# Designing an antibody Fv against an MmcQ/YjbR family protein

The target was an MmcQ/YjbR family DNA-binding protein from Maritalea.

Target sequence: MLSREEFEAYCFALPHTTHVVQWGNASVFKIGGKIFAIYSRWDTEDKDIISFKASDDSFRILPEQTGIAPAKYLARAKWVQVNEDAGWSAEDFHAYIENAYKIVFAKLPKKVKDTL

Starting Fv, with heavy chain (HC) and light chain (LC) each numbered sequentially: VH: DVQLQESGPSLVKPSQTLSLTCSVTGDSMTSGQWSWIRKFPGNRLEYMGYVAYTGYTRYNPSLKSRISITRDTSKNQYYLDLNSVTTEDTATYYCANIFEGYWGQGTLVTVSA VL: DIVLTQSPATLSVTPGNSVSLSCRASQSVDEFLHWYQQKSHESPRLLIKYADILLSGIPSRFRGRGRGTRFRLSINSVETEDFGMYFCQQLDSFPYTFGGGTKLEIK

Modelled complex:
Amino acid sequence: MLSREEFEAYCFALPHTTHVVQWGNASVFKIGGKIFAIYSRWDTEDKDIISFKASDDSFRILPEQTGIAPAKYLARAKWVQVNEDAGWSAEDFHAYIENAYKIVFAKLPKKVKDTL
Amino acid sequence: DVQLQESGPSLVKPSQTLSLTCSVTGDSMTSGQWSWIRKFPGNRLEYMGYVAYTGYTRYNPSLKSRISITRDTSKNQYYLDLNSVTTEDTATYYCANIFEGYWGQGTLVTVSA
Amino acid sequence: DIVLTQSPATLSVTPGNSVSLSCRASQSVDEFLHWYQQKSHESPRLLIKYADILLSGIPSRFRGRGRGTRFRLSINSVETEDFGMYFCQQLDSFPYTFGGGTKLEIK
Repeated sequence: MLSREEFEAYCFALPHTTHVVQWGNASVFKIGGKIFAIYSRWDTEDKDIISFKASDDSFRILPEQTGIAPAKYLARAKWVQVNEDAGWSAEDFHAYIENAYKIVFAKLPKKVKDTL
Repeated sequence: DVQLQESGPSLVKPSQTLSLTCSVTGDSMTSGQWSWIRKFPGNRLEYMGYVAYTGYTRYNPSLKSRISITRDTSKNQYYLDLNSVTTEDTATYYCANIFEGYWGQGTLVTVSA
Repeated sequence: DIVLTQSPATLSVTPGNSVSLSCRASQSVDEFLHWYQQKSHESPRLLIKYADILLSGIPSRFRGRGRGTRFRLSINSVETEDFGMYFCQQLDSFPYTFGGGTKLEIK
């Protein structure tokens, strides 16, 4: 499981990202004003969760794994959430977060992409 | 305006370490990827790797453990160390931020006995 | 690594005519492709970002098109200042590889 600091360091390294803390203490990363990844301990306090925008295929397949579920407040937008029980490496998190970034980037208006 | 400037030796002997500095002016290195790219004789470009301002790094696997990219945010500089060089490392070296389109002027480094 | 194949290797043109340069990727890079111009003894100059977005200060005669594996850079009515090398670069998958270049020269 990435620590909050490791999560933030990776997301800040992606080009043109912005960051806000909201919803009590969630670490929220955006590209072009749209959220692509979130670190939280939302309402449980027993496990850290990394949530990200998923591809159609990943949204269908990933929740079959232990420690991975549709993101409760973002399931209709095809988000997943991952906790420590998934046993993911840092490389696994980096790959899916980078893909989330690209998915969200691709849907940005061209006018927004021009400013990036 | 943001400017990037490479500095370092123009001649390095085989088996030594090639060390270069990129000085960044007109911006603080507070985001993004700060890269090294080289151009071989014959116009072939190779992306070598980057360092983020947070210290996160990513290196081209073709360079294996020979490469190290570091930064010093207080000096607004980042660095390339390439170990165990051979004549095949002779190239023009650029520092760059490719997502912003910033490039240094380039510095030719010759590796020769 | 994603291989970018640029064609033609050399393109000779009379000023005033239009040209199209090709870049082909070995796998999809979606829209994550940049175009550069590099003149002798200069650093690369970014012309087009994300396949089709013209950078500020670049003449409108430059146009990028493409998505996935096939990309083109068009120059409408080539001017004498346009001669030089042109490179594509993919920014989809690390390492962010470059094409071999197209030399645009006076006919």

All structures here were modeled, so every effect on binding is a prediction rather than a measurement.

## The loop at target His16 and the helix at Lys102

The first design combined HC Phe99→Trp + LC Leu55→Met + LC Asp92→Asn. HC Phe99 lay against target Pro15, its backbone hydrogen-bonded to His16. LC Asp92 held target Lys102 by a salt bridge and a backbone hydrogen bond, while LC Leu55 had no stable partner. Predicted binding was essentially unchanged, and the starting Fv remained the template, the best design so far. Trp99 kept Pro15 but lost His16, and Asn92 replaced the salt bridge with a hydrogen bond, suggesting that charge was dispensable there.

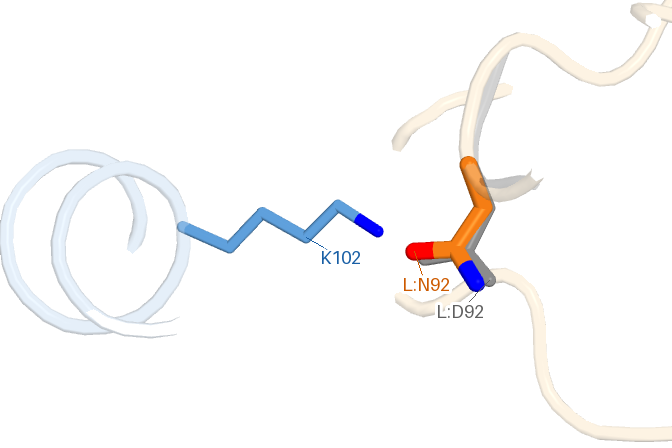
LC Asp92→Asn beside target Lys102, with the old side chain gray, the new one orange and target residues blue. Dashes in these pictures mark polar contacts in a single prediction; the discussion ignores those that don't recur across predictions.

Next came HC Tyr56→Phe + LC Phe32→Gly. The tyrosine rested on target Tyr10, Ala13 and His94, the phenylalanine on target Lys102 and Phe105. This design scored far below the template and had no reliable pose. Losing a whole ring at LC 32 seemed costlier than losing a hydroxyl at HC 56, though the two were not separated.

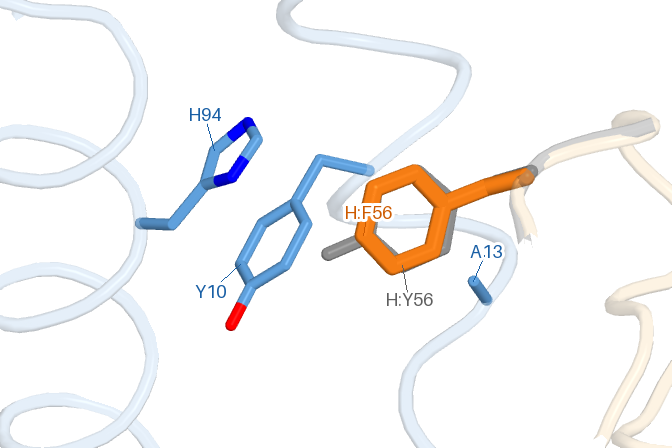
HC Tyr56→Phe, overlaid on the template's pose, with target Tyr10, Ala13 and His94.

In HC Gln33→Leu + LC Phe32→Met + LC Asp92→Val, the glutamine had hydrogen-bonded to the backbone of target Ala13, and the LC pair had met target Lys102 and Phe105. The result was a large predicted loss, with no dependable placement. Leucine and valine side chains cannot hydrogen-bond, and methionine lacks a flat ring, so any of them could have contributed.

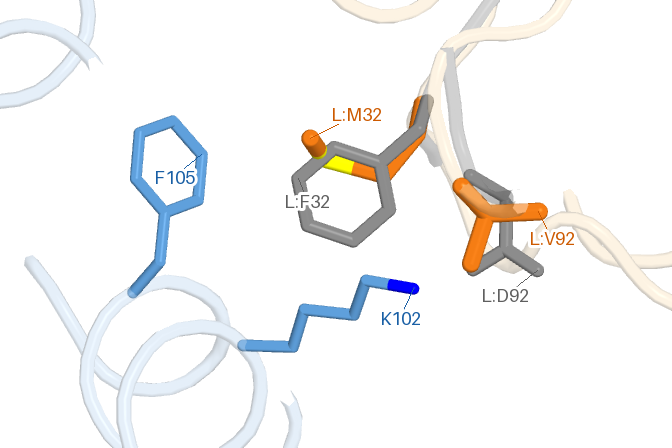
LC Phe32→Met + LC Asp92→Val on the template's pose, near target Lys102 and Phe105.

## The target's lysine-rich face

LC Phe32→Trp + LC Ile53→Glu + LC Asp92→Glu changed both partners of target Lys102, plus an isoleucine nestled against target Lys110, Lys113 and Asp114. Predicted binding was much weaker, and the pose was uncertain. Acids might seem suited to lysines, but Glu53 may have repelled Asp114, or the larger residues may have crowded Lys102.

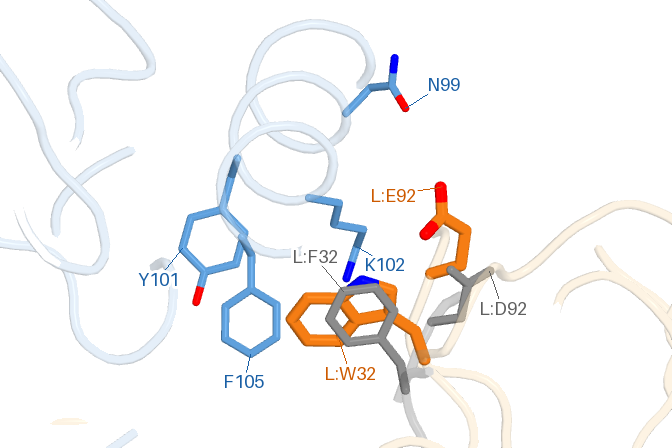
LC Phe32→Trp + LC Asp92→Glu with target Asn99, Tyr101, Lys102 and Phe105.

The fifth design was LC Glu31→Asp + LC Asp92→Asn. Glu31 leaned on target Phe105 and paired with Lys113, while Asp92 paired with Lys102. It was inferior by the score. Asp31 retained its salt bridge but no longer reached Phe105, and Asn92 kept only its backbone bond. Shorter reach and a lost charge may both have mattered.

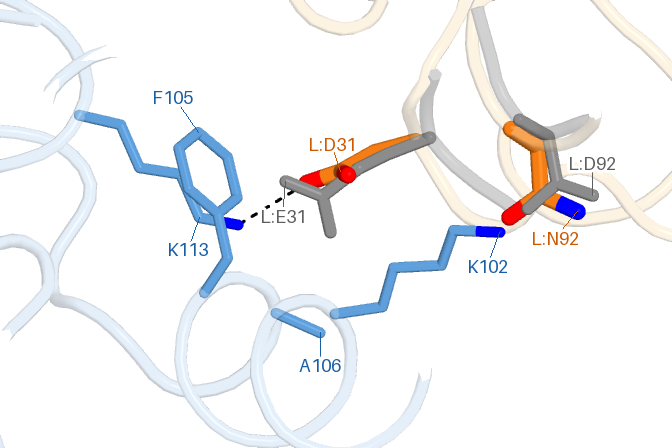
LC Glu31→Asp + LC Asp92→Asn with target Lys102, Phe105, Ala106 and Lys113.

LC Tyr50→Leu + LC Ile53→Phe + LC Asp92→Leu replaced contacts with target Phe105, the Lys110 to Asp114 stretch and Lys102, respectively. These mutations were predicted to diminish binding sharply, leaving no trustworthy pose. Hydrophobicity alone probably could not substitute for matching shapes and a polar partner for Lys102.

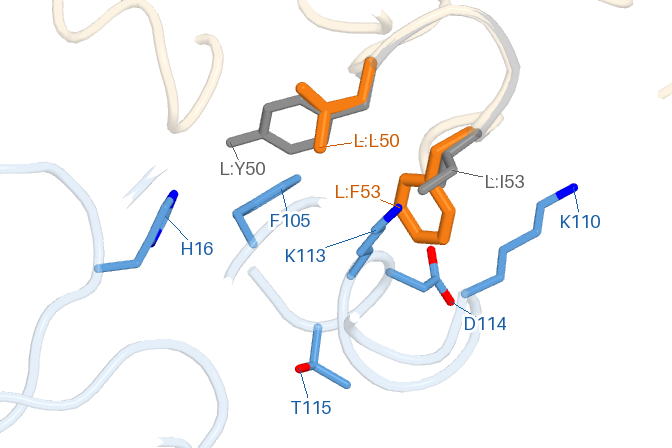
LC Ile53→Phe + LC Tyr50→Leu on the template's pose, with target Phe105, Lys110, Lys113 and Asp114.

## The target's first helix and the charged contacts

HC Gly32→Tyr + HC Thr54→Phe + LC Asp52→Glu followed. The glycine had no regular contact, the threonine sat against target Ala9 and Phe12, and the aspartate formed a salt bridge with target Lys110. The design scored far below the template and could not be placed reliably. Perhaps the new rings demanded too much room.

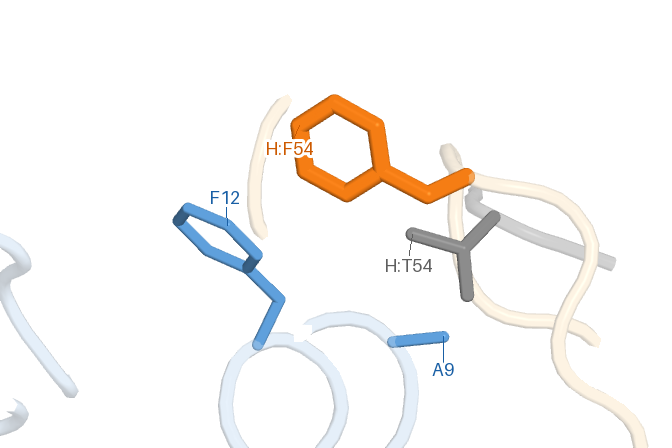
HC Thr54→Phe near target Ala9 and Phe12.

HC Arg58→Gly + LC Asp30→Met + LC Tyr50→Glu replaced the salt-bridge partner of target Glu98, an unengaged aspartate and a ring on target Phe105. Predicted binding was weaker. The Fv adopted another pose, with Met30 against target Trp23 and Tyr73, and Gly58 and Glu50 without lasting contacts. The new packing apparently did not repay the lost interactions.

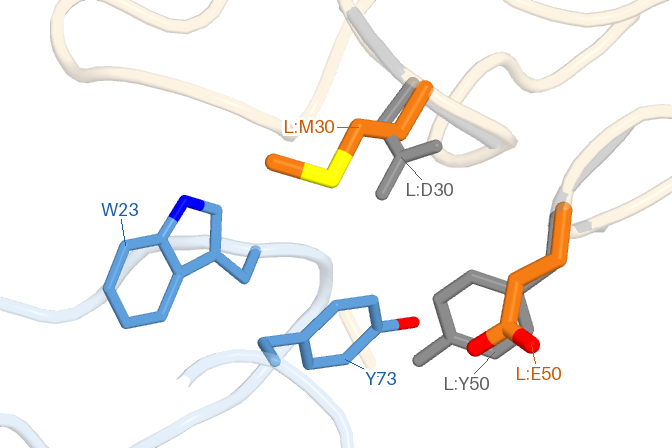
LC Tyr50→Glu + LC Asp30→Met with target Trp23 and Tyr73, the template overlaid on the variant's pose.

The ninth design was HC Arg58→Tyr + LC Ser93→Lys + LC Tyr96→Met. Arg58 paired with target Glu98, while Ser93 and Tyr96 only grazed target Lys102 and Glu98, respectively. A large predicted loss followed, with the pose unresolved. Removing a salt bridge and placing a positive charge near Lys102 were plausible causes.

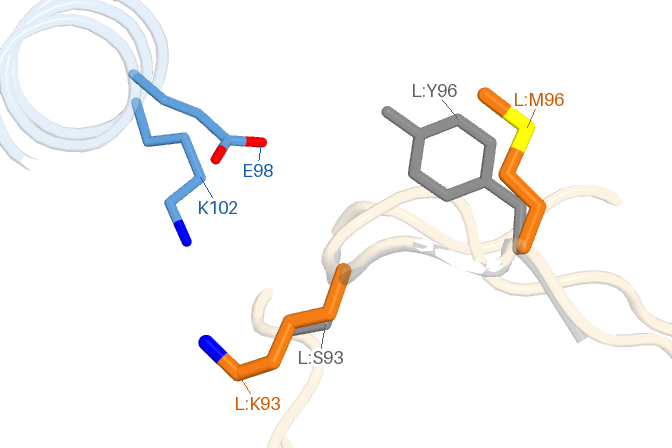
LC Ser93→Lys + LC Tyr96→Met near target Glu98 and Lys102.

HC Thr30→Ser + HC Phe99→Trp + LC Asp52→Ser altered an unengaged threonine, the residue meeting target Pro15 and His16, and the partner of target Lys110. It scored below the template. Trp99 again kept only Pro15, while both Ser52 and neighboring LC Ile53 lacked contact with Lys110. Since the first design had tolerated Trp99, releasing that lysine was the likelier cause.

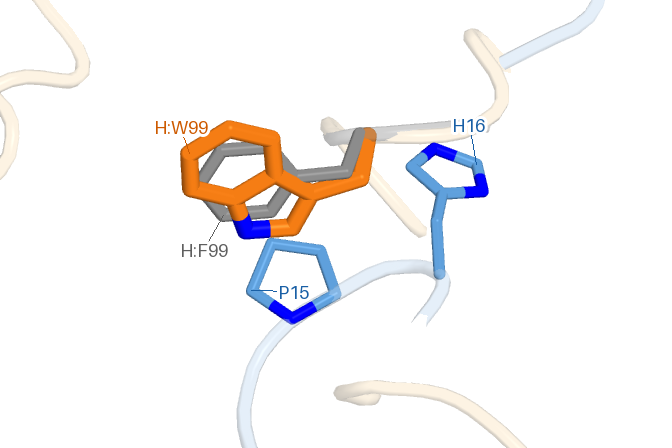
HC Phe99→Trp with target Pro15 and His16.

## The HC loops at target Tyr10 and His16

HC Tyr56→Ile + HC Phe99→Trp + LC Asp92→Asn revisited the contacts with target Tyr10, Ala13 and His94, with Pro15 and His16, and with Lys102, respectively. Predicted binding was stronger, and this design became the template. Ile56 packed against target Ala9 and Tyr10, while HC Thr54 gained a hydrogen bond to Ala9's backbone and HC Arg58 one to Tyr10. Trp99 kept Pro15, and Asn92 its backbone bond. LC Glu31 shifted from target Phe105 to Ala106, and LC Lys49 released target Asp114.

The other two mutations had appeared in the neutral first design, which pointed toward Ile56 without isolating it. A compact, branched side chain may have let the loop settle closer to the helix.

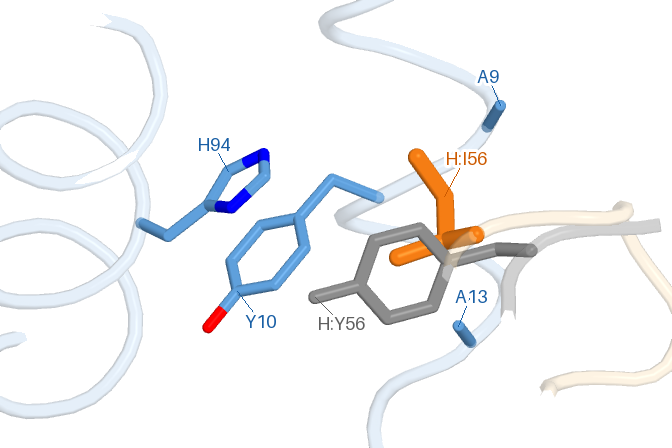
HC Tyr56→Ile with target Ala9, Tyr10, Ala13 and His94.

Onto that template went HC Glu100→Tyr + LC Leu55→Met. The glutamate now only brushed target His16, and the leucine had no stable contact. The pair was predicted to boost binding and was carried forward. Tyr100 packed against His16, while Met55 remained unengaged. HC Trp99 recovered the backbone bond to His16, and LC Glu31 and Lys49 returned to target Phe105 and Asp114. Contacts with target Phe12 and Ala106 faded, as did HC Arg58's bond to Tyr10. A ring probably suited histidine's flat surface, although Met55 could also have helped.

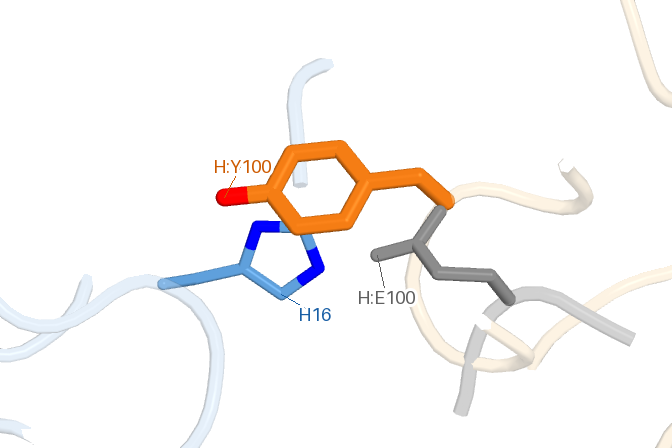
HC Glu100→Tyr beside target His16.

## The target's C-terminus and the interface margins

The next design was LC Lys49→Val + LC Tyr50→Asn + LC Tyr96→Glu. Lys49 hydrogen-bonded to the backbone of target Asp114 and Leu116, Tyr50 rested on target Phe105, and Tyr96 skimmed target Glu98. It was far inferior by the score. The Fv changed pose, with Glu96 hydrogen-bonding to target Tyr73 and the other two only brushing Tyr73 and Leu74. Losing Lys49's reach and Tyr50's ring may have unseated it.

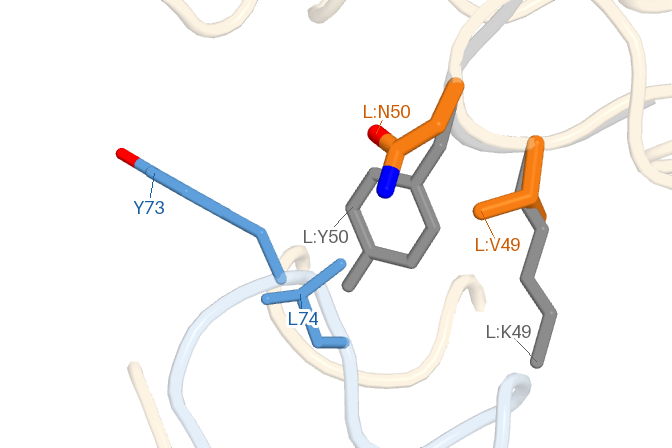
LC Lys49→Val + LC Tyr50→Asn near target Tyr73 and Leu74, the template overlaid on the variant's pose.

HC Ile98→Val + LC Asp30→Gly changed residues without persistent target contacts. The design scored level with the template and was set aside. Neither replacement engaged the target, consistent with the neutral result.

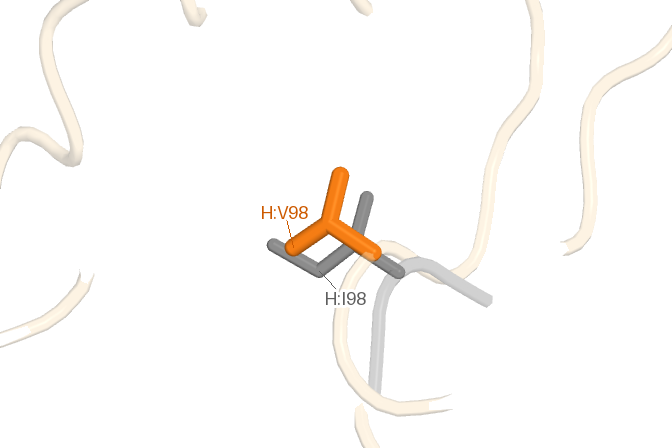
HC Ile98→Val, with no target residue close enough to draw.

HC Ser31→Gly + LC Asp30→Gly + LC Leu33→Phe likewise changed residues without persistent target contacts. This brought a predicted gain and a new template. The replacements made no stable contacts either, so contacts did not explain it. An indirect effect on loop shape was possible.

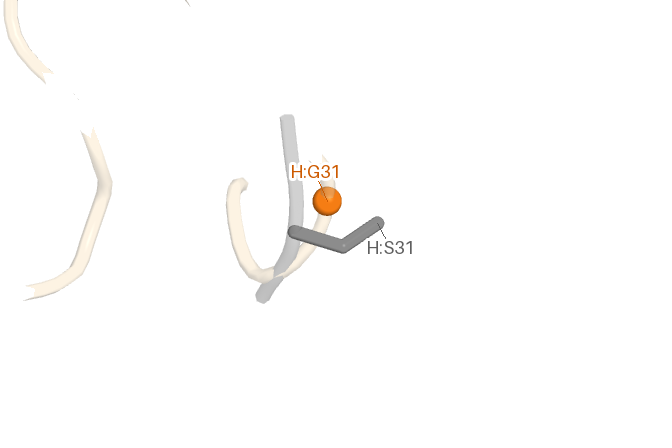
HC Ser31→Gly, with no target residue close enough to draw.

## The whole interface

That last design was the best overall, scoring far above the start with a confidently modeled interface. It carried HC Ser31→Gly + Tyr56→Ile + Phe99→Trp + Glu100→Tyr and LC Asp30→Gly + Leu33→Phe + Leu55→Met + Asp92→Asn.

Final sequence: VH: DVQLQESGPSLVKPSQTLSLTCSVTGDSMTGGQWSWIRKFPGNRLEYMGYVAYTGITRYNPSLKSRISITRDTSKNQYYLDLNSVTTEDTATYYCANIWYGYWGQGTLVTVSA VL: DIVLTQSPATLSVTPGNSVSLSCRASQSVGEFFHWYQQKSHESPRLLIKYADILMSGIPSRFRGRGRGTRFRLSINSVETEDFGMYFCQQLNSFPYTFGGGTKLEIK

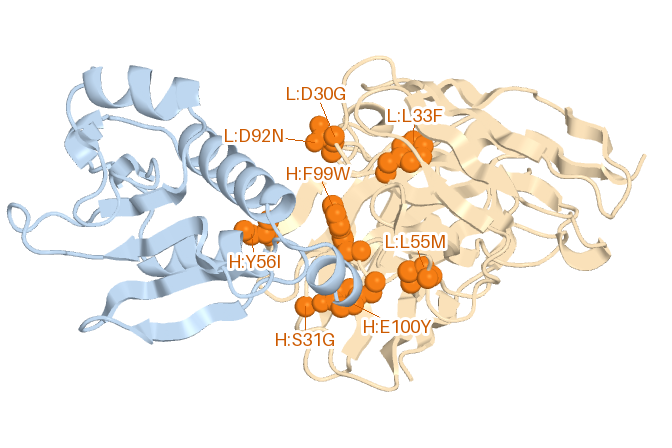
The final complex, with the target pale blue, the binder pale orange and mutated side chains as orange spheres.

Against the target's first helix, the predictions favored compact HC Ala52, Thr54 and Ile56, with polar HC Gln33 bonding to Ala13's backbone. At target Pro15 and His16, they favored aromatic HC Trp99 and Tyr100.

On the lysine-rich face, they favored LC Phe32 and Tyr50 rings against target Phe105, LC Glu31 reaching Lys113, and LC Asn92 or Asp92 beside Lys102. LC Ile53 supplied packing along target Lys110 to Asp114, and long, positive LC Lys49 bonded to the target's terminal backbone.

Because mutations came in groups, the cautions apply to combinations. The predictions disfavored those that removed the LC rings, added bulk at HC 32 and 54, made LC 92 hydrophobic, or replaced LC Lys49, Asp52, Ile53 or HC Arg58.